# Design review of a nanobody against a bacterial lipoyl-binding domain

Target, a bacterial lipoyl-binding domain-containing protein: MRSTLKMPKVGDAVDEVVISEIQASIGAKITEGQTLFTVETDKTQVEVPAPFAGTVIEILIAVGDDVRTGAPTLVLEV

Starting nanobody: EVQLQASGGGFVQPGGSLRLSCAASGSIFRTYAMGWFRQAPGKEREFVSAIGASEGGTSYYADSVKGRFTISRDNSKNTVYLQMNSLRAEDTATYYCAPGMYGSGRRSRAYWGQGTQVTVSS

In silico complex, binder last:
């Protein structure tokens, strides 16, 4: 089963973030809570964890992208 | 630092077709979905299409090109293609390829290269 992970709401006043790092790799098996990518807001960086275990199938983001809350980021196979 | 170079642009009449190509290093190609973007003079860059890195990867299209454009990839050549059919004047733009679906924001300009010009005019 493939699941498209959406950009979470990282803060109440934050509607858009910048991708500062992508720790996930195509084909990697990841566990719940493992950092998938790191985002940057105006004042801080936030690590985005996997909400469940799976295998990374697609990476739809690239470092430096501006991504809105709710937009697709990765695709996992669970 | 790796730059992506789009090619295959040209001058065509409305209703015509072009195929764009973008080759990248193997590491980028294996890692990311590959995207096509365009920018007309005086306008913001916009998403056109993207295709996932995995075999059988999902294809994504902007509503304005859905049904007219087809994205594909050839992993043996590390190349993504954009087949553009039924071209219209509003498709006139410089076309770029880049990893991901969102294009470069504040930090990713290194991927884009010069782009390739597509001009649709009678």
């Amino acid at each position: 089963m493939r699941s498209t992970l959406k950009m979470p709401k990282v803060g109440d006043a934050v509607d858009e973030v910048v991708i500062s790092e992508i720790q996930a790799s195509i084909g990697a098996k990841i566990t719940e809570g493992q950092t998938l990518f790191t985002v940057e807001t105006d004042k801080t960086q936030v690590e985005v964890p996997a909400p469940f275990a799976g295998t990374v199938i697609e990476i739809l983001i690239a470092v430096g992208d501006d991504v809105r809350t709710g937009a697709p980021t990765l695709v996992l196979e669970v | 630092e790796v730059q992506l170079q789009a090619s295959g642009g040209g001058f065509v009449q409305p209703g015509g077709s072009l195929r764009l190509s973008c080759a990248a290093s193997g590491s980028i190609f294996r890692t990311y979905a590959m995207g096509w973007f365009r920018q007309a003079p005086g306008k913001e860059r916009e998403f056109v299409s993207a295709i996932g890195a995995s075999e059988g990867g999902t294809s994504y299209y902007a509503d304005s090109v859905k049904g007219r454009f087809t994205i594909s990839r050839d992993n043996s050549k590390n190349t993504v293609y954009l087949q553009m059919n039924s071209l219209r004047a509003e498709d006139t733009a410089t076309y770029y390829c880049a990893p991901g679906m969102y294009g470069s924001g504040r930090r990713s300009r290194a991927y884009w290269g010069q782009g390739t010009q597509v001009t649709v005019s009678s």

The site centred on the target's stretch from Glu58 to Val67, which mixes hydrophobic and acidic side chains, with Glu40, Ala71 and Pro72 nearby. The nanobody's CDR1 met Ile59, CDR2 met Glu58, and framework Tyr60 rested on the target's Leu60. CDR3 covered much of the remainder.

All structures and binding effects described here were computed, not measured. Residues are numbered sequentially along each chain, without an antibody numbering scheme. Every replacement was made in the nanobody and compared with the parent sequence, the best design up to that point.

## CDR3 from Ala62 to Pro72 of the target

With P99R, predicted binding was weaker. Pro99 had rested against the target's Ala62, whereas the arginine design could not be placed reliably. A long, charged side chain may fit poorly where a compact ring had sat.

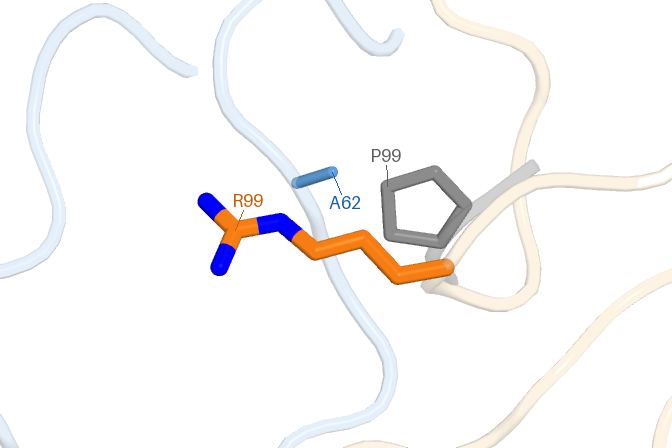
P99R beside the target's Ala62, with the old side chain gray, the new one orange and target residues blue. In every panel, a dashed line is a polar contact in that particular model; the description keeps to bonds found in a majority of the models.

S108G left predicted binding essentially unchanged. Ser108 had only grazed the target's Val63, Gly64 and Asp65, and glycine made no lasting contact. The salt bridge from the nanobody's Arg107 to the target's Glu40 also disappeared, suggesting that it was dispensable here.

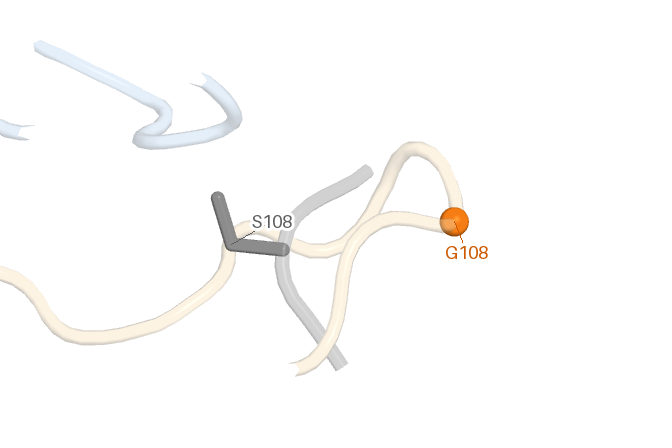
S108G, with the old binder laid onto the new pose and no target residue close enough to draw.

Predicted binding was about the same with Y102N. Tyr102 had lain across the target's Ile61, Asp65, Val67, Ala71 and Pro72, hydrogen bonding to the Pro72 backbone. The smaller asparagine reached only Asp65 and Val67. A new hydrogen bond from the nanobody's Ser54 to the backbone of the target's Ile57 may have offset that loss.

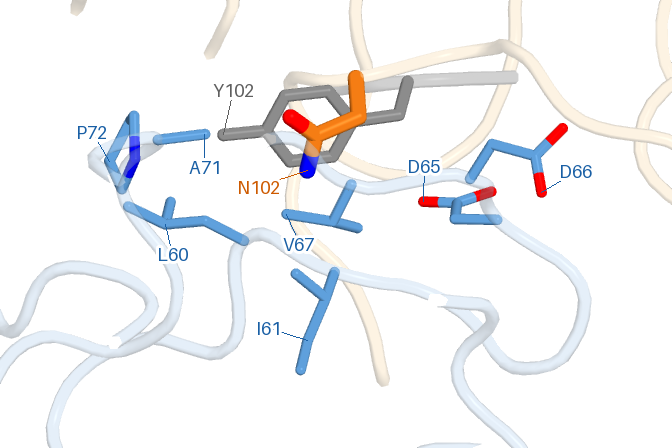
Y102N among the target's Ile61, Asp65, Val67, Ala71 and Pro72.

Y102R sent computed binding sharply down. The tyrosine's contacts gave way to a complex with no dependable arrangement. Despite the nearby aspartates, this patch of the target is largely hydrophobic and probably accommodated a long, positively charged side chain badly.

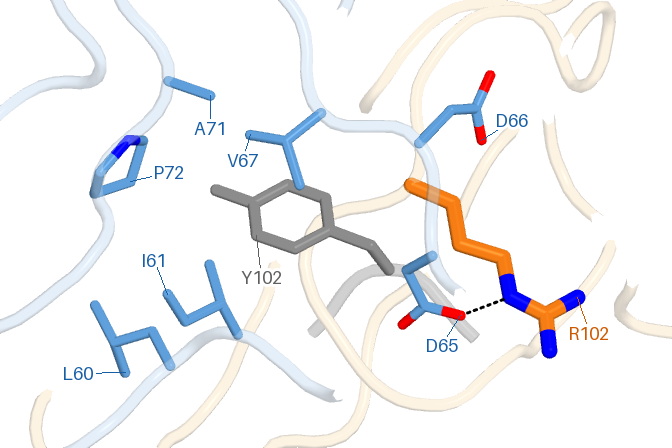
Y102R with the target's Ile61, Asp65, Asp66, Val67 and Pro72.

## The loops around the target's Glu58, Ile59 and Asp65

Together, Y32V and S104G were predicted to strengthen binding, and this design became the parent sequence. In CDR1, valine kept the tyrosine's contact with the target's Ile59 but gave up Ala62. In CDR3, Ser104 had only brushed the target's Asp65, whereas Gly104 hydrogen bonded to it through its backbone. Glycine's flexibility may have allowed that approach, but neither replacement was tested alone.

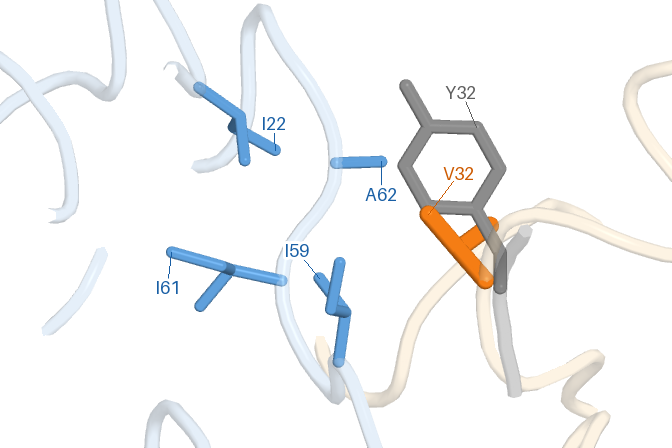
Y32V near the target's Ile22, Ile59, Ile61 and Ala62.

A53S made no appreciable difference to predicted binding. Alanine and serine both bonded to the target's Glu58 through their backbone, and the added hydroxyl found no partner on the target.

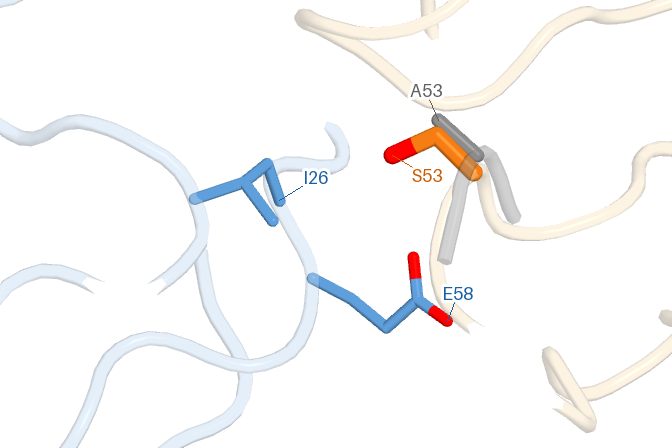
A53S beside the target's Ile26 and Glu58.

Computed binding went down with the pair T58K and P99S. Like the threonine before it, the nanobody's Lys58 stayed at the fringe of the target's Glu58, forming no salt bridge. Ser99 kept proline's faint contact with the target's Ala62 but not with Asp65. Losing proline's rigidity could have mattered, although these small contact changes did not identify the cause.

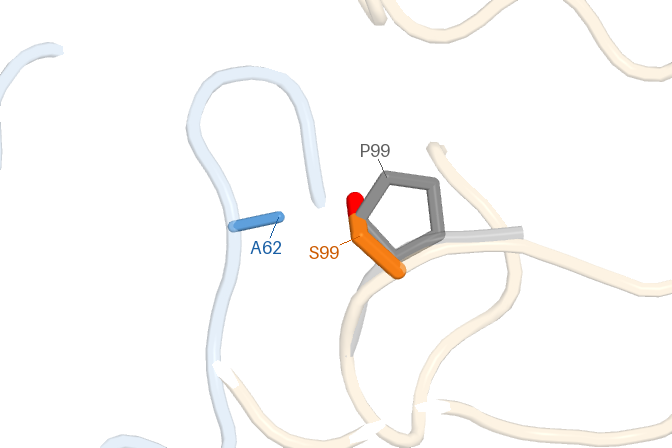
P99S next to the target's Ala62.

## CDR3 along the target's Asp65 and Asp66

For Y102I, predicted binding was unchanged. Isoleucine still covered the target's Ile61, Asp65 and Val67, but lost Ala71 and the hydrogen bond to Pro72. The nanobody's Gly104 gained a main-chain hydrogen bond with the target's Asp66, which may have compensated.

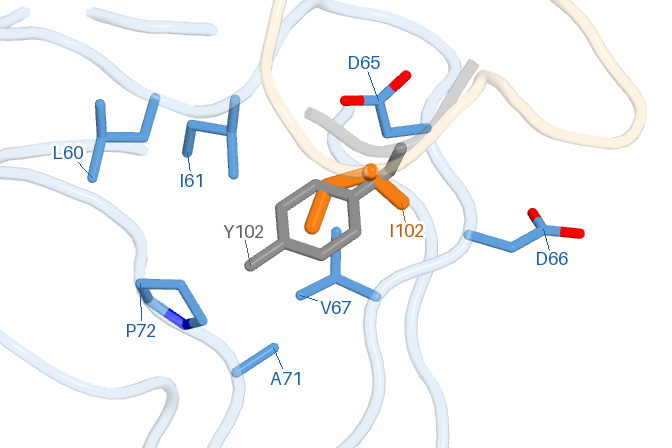
Y102I against the target's Ile61, Asp65 and Val67.

G105L also left computed binding about level. Glycine had skimmed the target's Gly64, Asp65 and Asp66, and leucine skimmed only Asp66. Around it, the nanobody's Gly104 lost its bond to Asp65, Gly103 gained backbone bonds to both aspartates, and Arg107 formed a salt bridge with Asp65. The loop seemed able to engage this acidic stretch in more than one way.

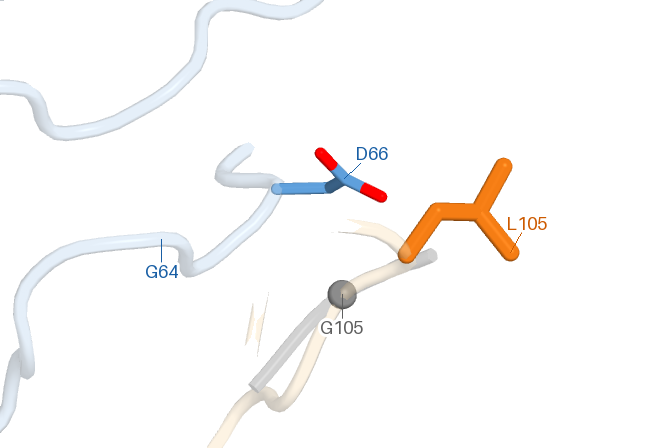
G105L near the target's Gly64 and Asp66.

The design combining V32L and G103L had weaker predicted binding. Neither leucine held a contact, where Val32 had met the target's Ile59 and Gly103 had grazed Asp65. The nanobody's Gly104 lost its bond to Asp65, though Tyr102 gained contact with the target's Pro72. Extra bulk at either position could have been responsible.

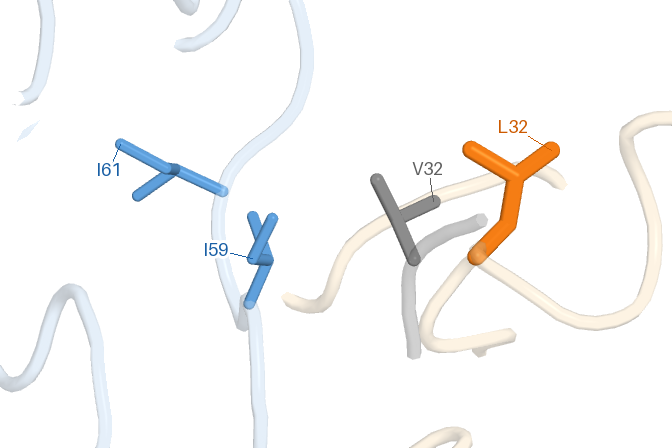
V32L with the target's Ile59 and Ile61.

Predicted binding was reduced when Y102L was paired with R106P. Of the tyrosine's target partners, leucine retained only Val67. Arg106 had made a backbone hydrogen bond to the target's Asp66, which proline hardly reached. Proline lacks both an amide hydrogen and a positive charge, making it a plausible culprit, but this design alone could not separate the replacements.

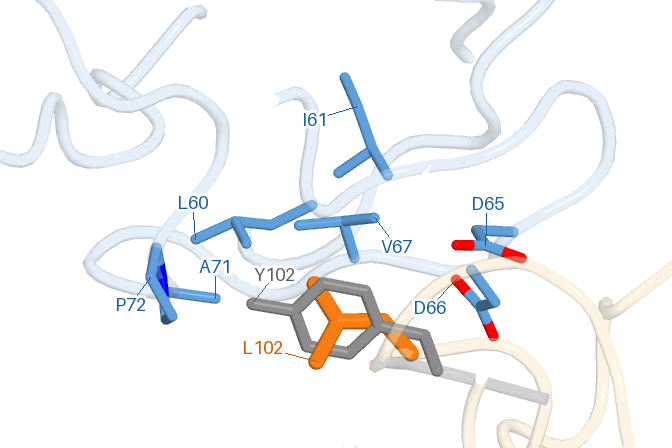
Y102L among the target's Ile61, Asp65, Val67 and Pro72.

## CDR2 at the target's Glu58, and CDR3 at Leu60

G57P improved predicted binding and was carried into the parent sequence. Glycine and proline both made only glancing contact with the target's Glu58, so the contacts did not explain the gain. Proline may have stiffened CDR2 in a useful shape.

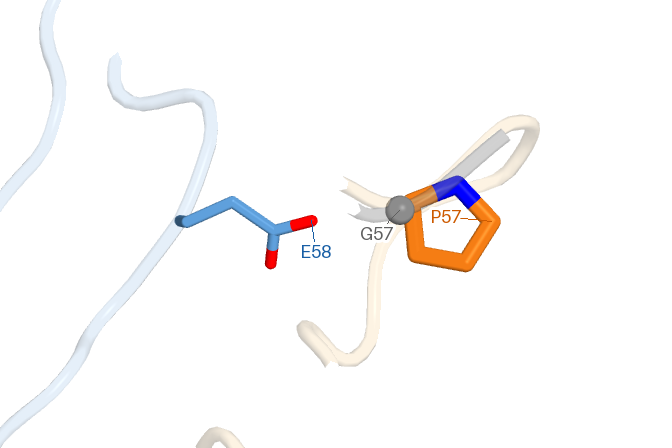
G57P near the target's Glu58.

S54I was predicted to weaken binding. Ser54 had hydrogen bonded to the target's Glu58 through both backbone and side chain. Isoleucine kept the backbone bond and leaned against the target's Ile57 and Glu58, but had no hydroxyl. Its branched bulk may have suited this polar contact poorly.

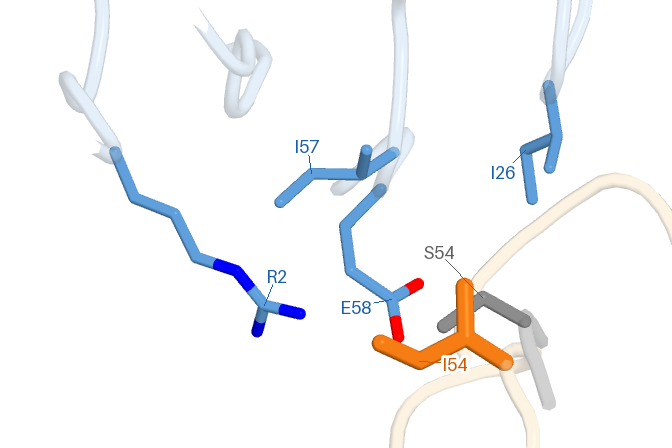
S54I with the target's Arg2, Ile26, Ile57 and Glu58.

Computed binding went up with T58I, which joined the parent sequence. Threonine had been marginally in touch with the target's Arg2 and Glu58. Isoleucine settled against the target's Glu58 and Val75 and added a backbone hydrogen bond to Glu58. Its larger nonpolar surface probably suited the valine and helped seat the loop.

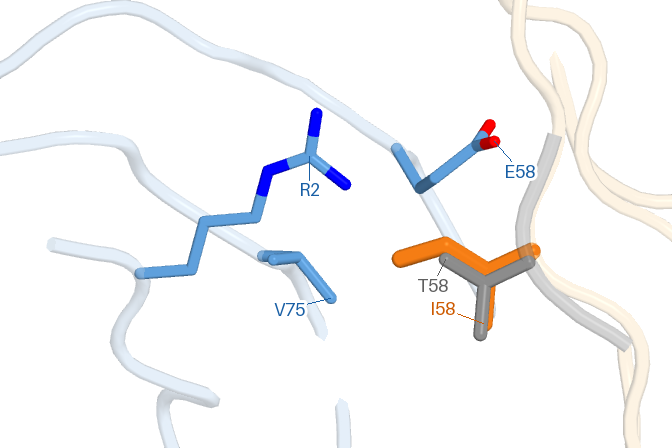
T58I beside the target's Arg2, Glu58 and Val75.

M101I and G103Y together lowered predicted binding. Isoleucine preserved methionine's main-chain bond and side-chain contact with the target's Leu60. Tyr103 lost glycine's light touch on the target's Asp65, and the links from the nanobody's Gly104 to Asp65 and Arg107 to Glu40 vanished. As with G103L, bulk at position 103 may have disturbed the loop, though it was never tested alone.

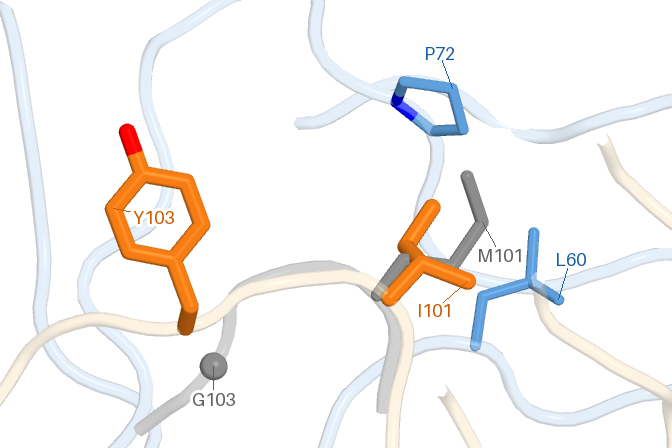
M101I and G103Y with the target's Leu60 and Pro72.

With S54T, predicted binding was weaker. Threonine kept serine's hydrogen bonding to the target's Glu58 and added contact with Ile57 and Glu58, but the nanobody's Ile58 lost its backbone bond and packing with that glutamate. A hydroxyl was therefore not enough. Threonine and isoleucine both branch next to the backbone, which may have crowded CDR2.

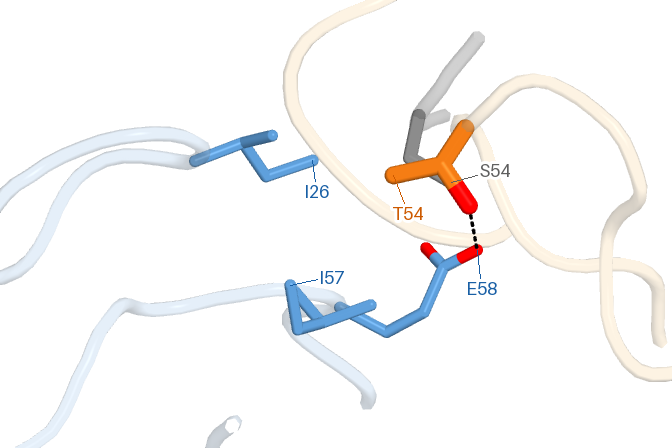
S54T near the target's Ile26, Ile57 and Glu58.

## The hydrophobic surface from Ile59 to Pro72 of the target

Y102L on its own left predicted binding unchanged. Leucine covered the target's Ile61, Val67, Ala71 and Pro72, without the tyrosine's Asp65 contact or hydrogen bond. The nanobody's Gly104 switched its backbone bond from the target's Asp65 to Asp66. This pointed to R106P as the likelier cause of the earlier paired loss, although the parent sequence had since changed.

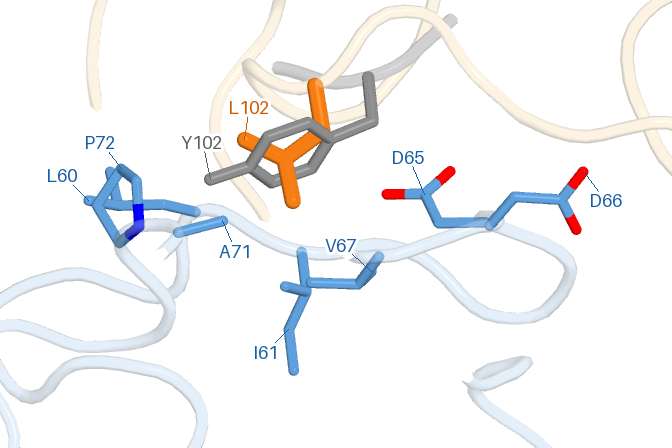
Y102L against the target's Ile61, Val67, Ala71 and Pro72.

Predicted binding was much weaker with A33P. Ala33 had formed a main-chain hydrogen bond with the target's Ile59 and rested on Leu60. Proline touched both residues, but the bond was gone, as was the contact between the nanobody's Val32 and Ile59. Having no amide hydrogen to donate, proline probably broke a central backbone pairing.

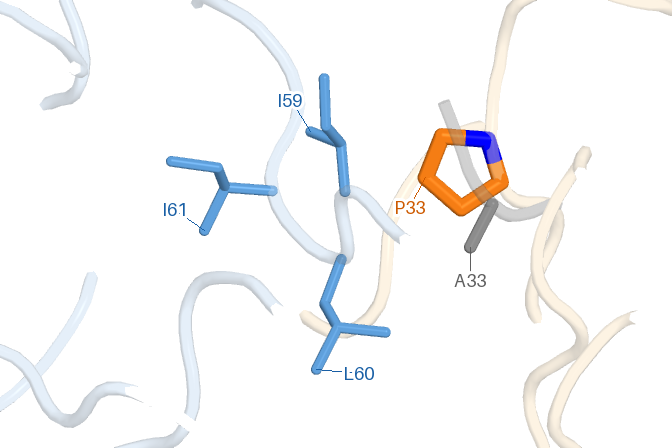
A33P beside the target's Ile59, Leu60 and Ile61.

## The whole interface

The best design carried Y32V, G57P, T58I and S104G. Its predicted binding was far stronger than that of the starting nanobody, with moderate confidence in the modelled interface.

Final nanobody: EVQLQASGGGFVQPGGSLRLSCAASGSIFRTVAMGWFRQAPGKEREFVSAIGASEGPISYYADSVKGRFTISRDNSKNTVYLQMNSLRAEDTATYYCAPGMYGGGRRSRAYWGQGTQVTVSS

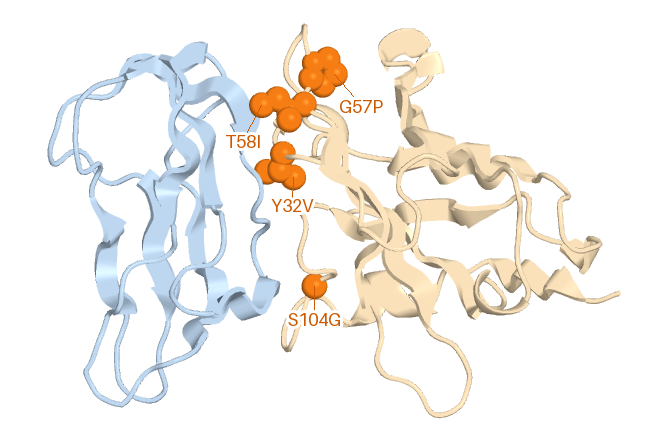
The final complex, with the target pale blue, the binder pale orange and side chains that differ from the start as orange spheres.

The predictions favored a binder that paired its backbone with the target's Ile59 and Leu60, here through Ala33 and Met101, and avoided proline at position 33. Around the target's Glu58, they favored a small, unbranched serine at binder position 54, proline at 57, and a hydrophobic isoleucine at 58 reaching the target's Val75.

The target's Ile61 and Val67 patch accepted tyrosine, isoleucine, leucine or asparagine at binder position 102, so a neutral side chain appeared to matter more than an aromatic ring. Arginine was disfavored there and at 99, where proline remained the preferred choice despite the target's overall acidity.

On evidence from paired replacements only, the predictions also favored valine at binder position 32, glycines at 103 and 104 beside the target's Asp65, and arginine over proline at 106 facing Asp66.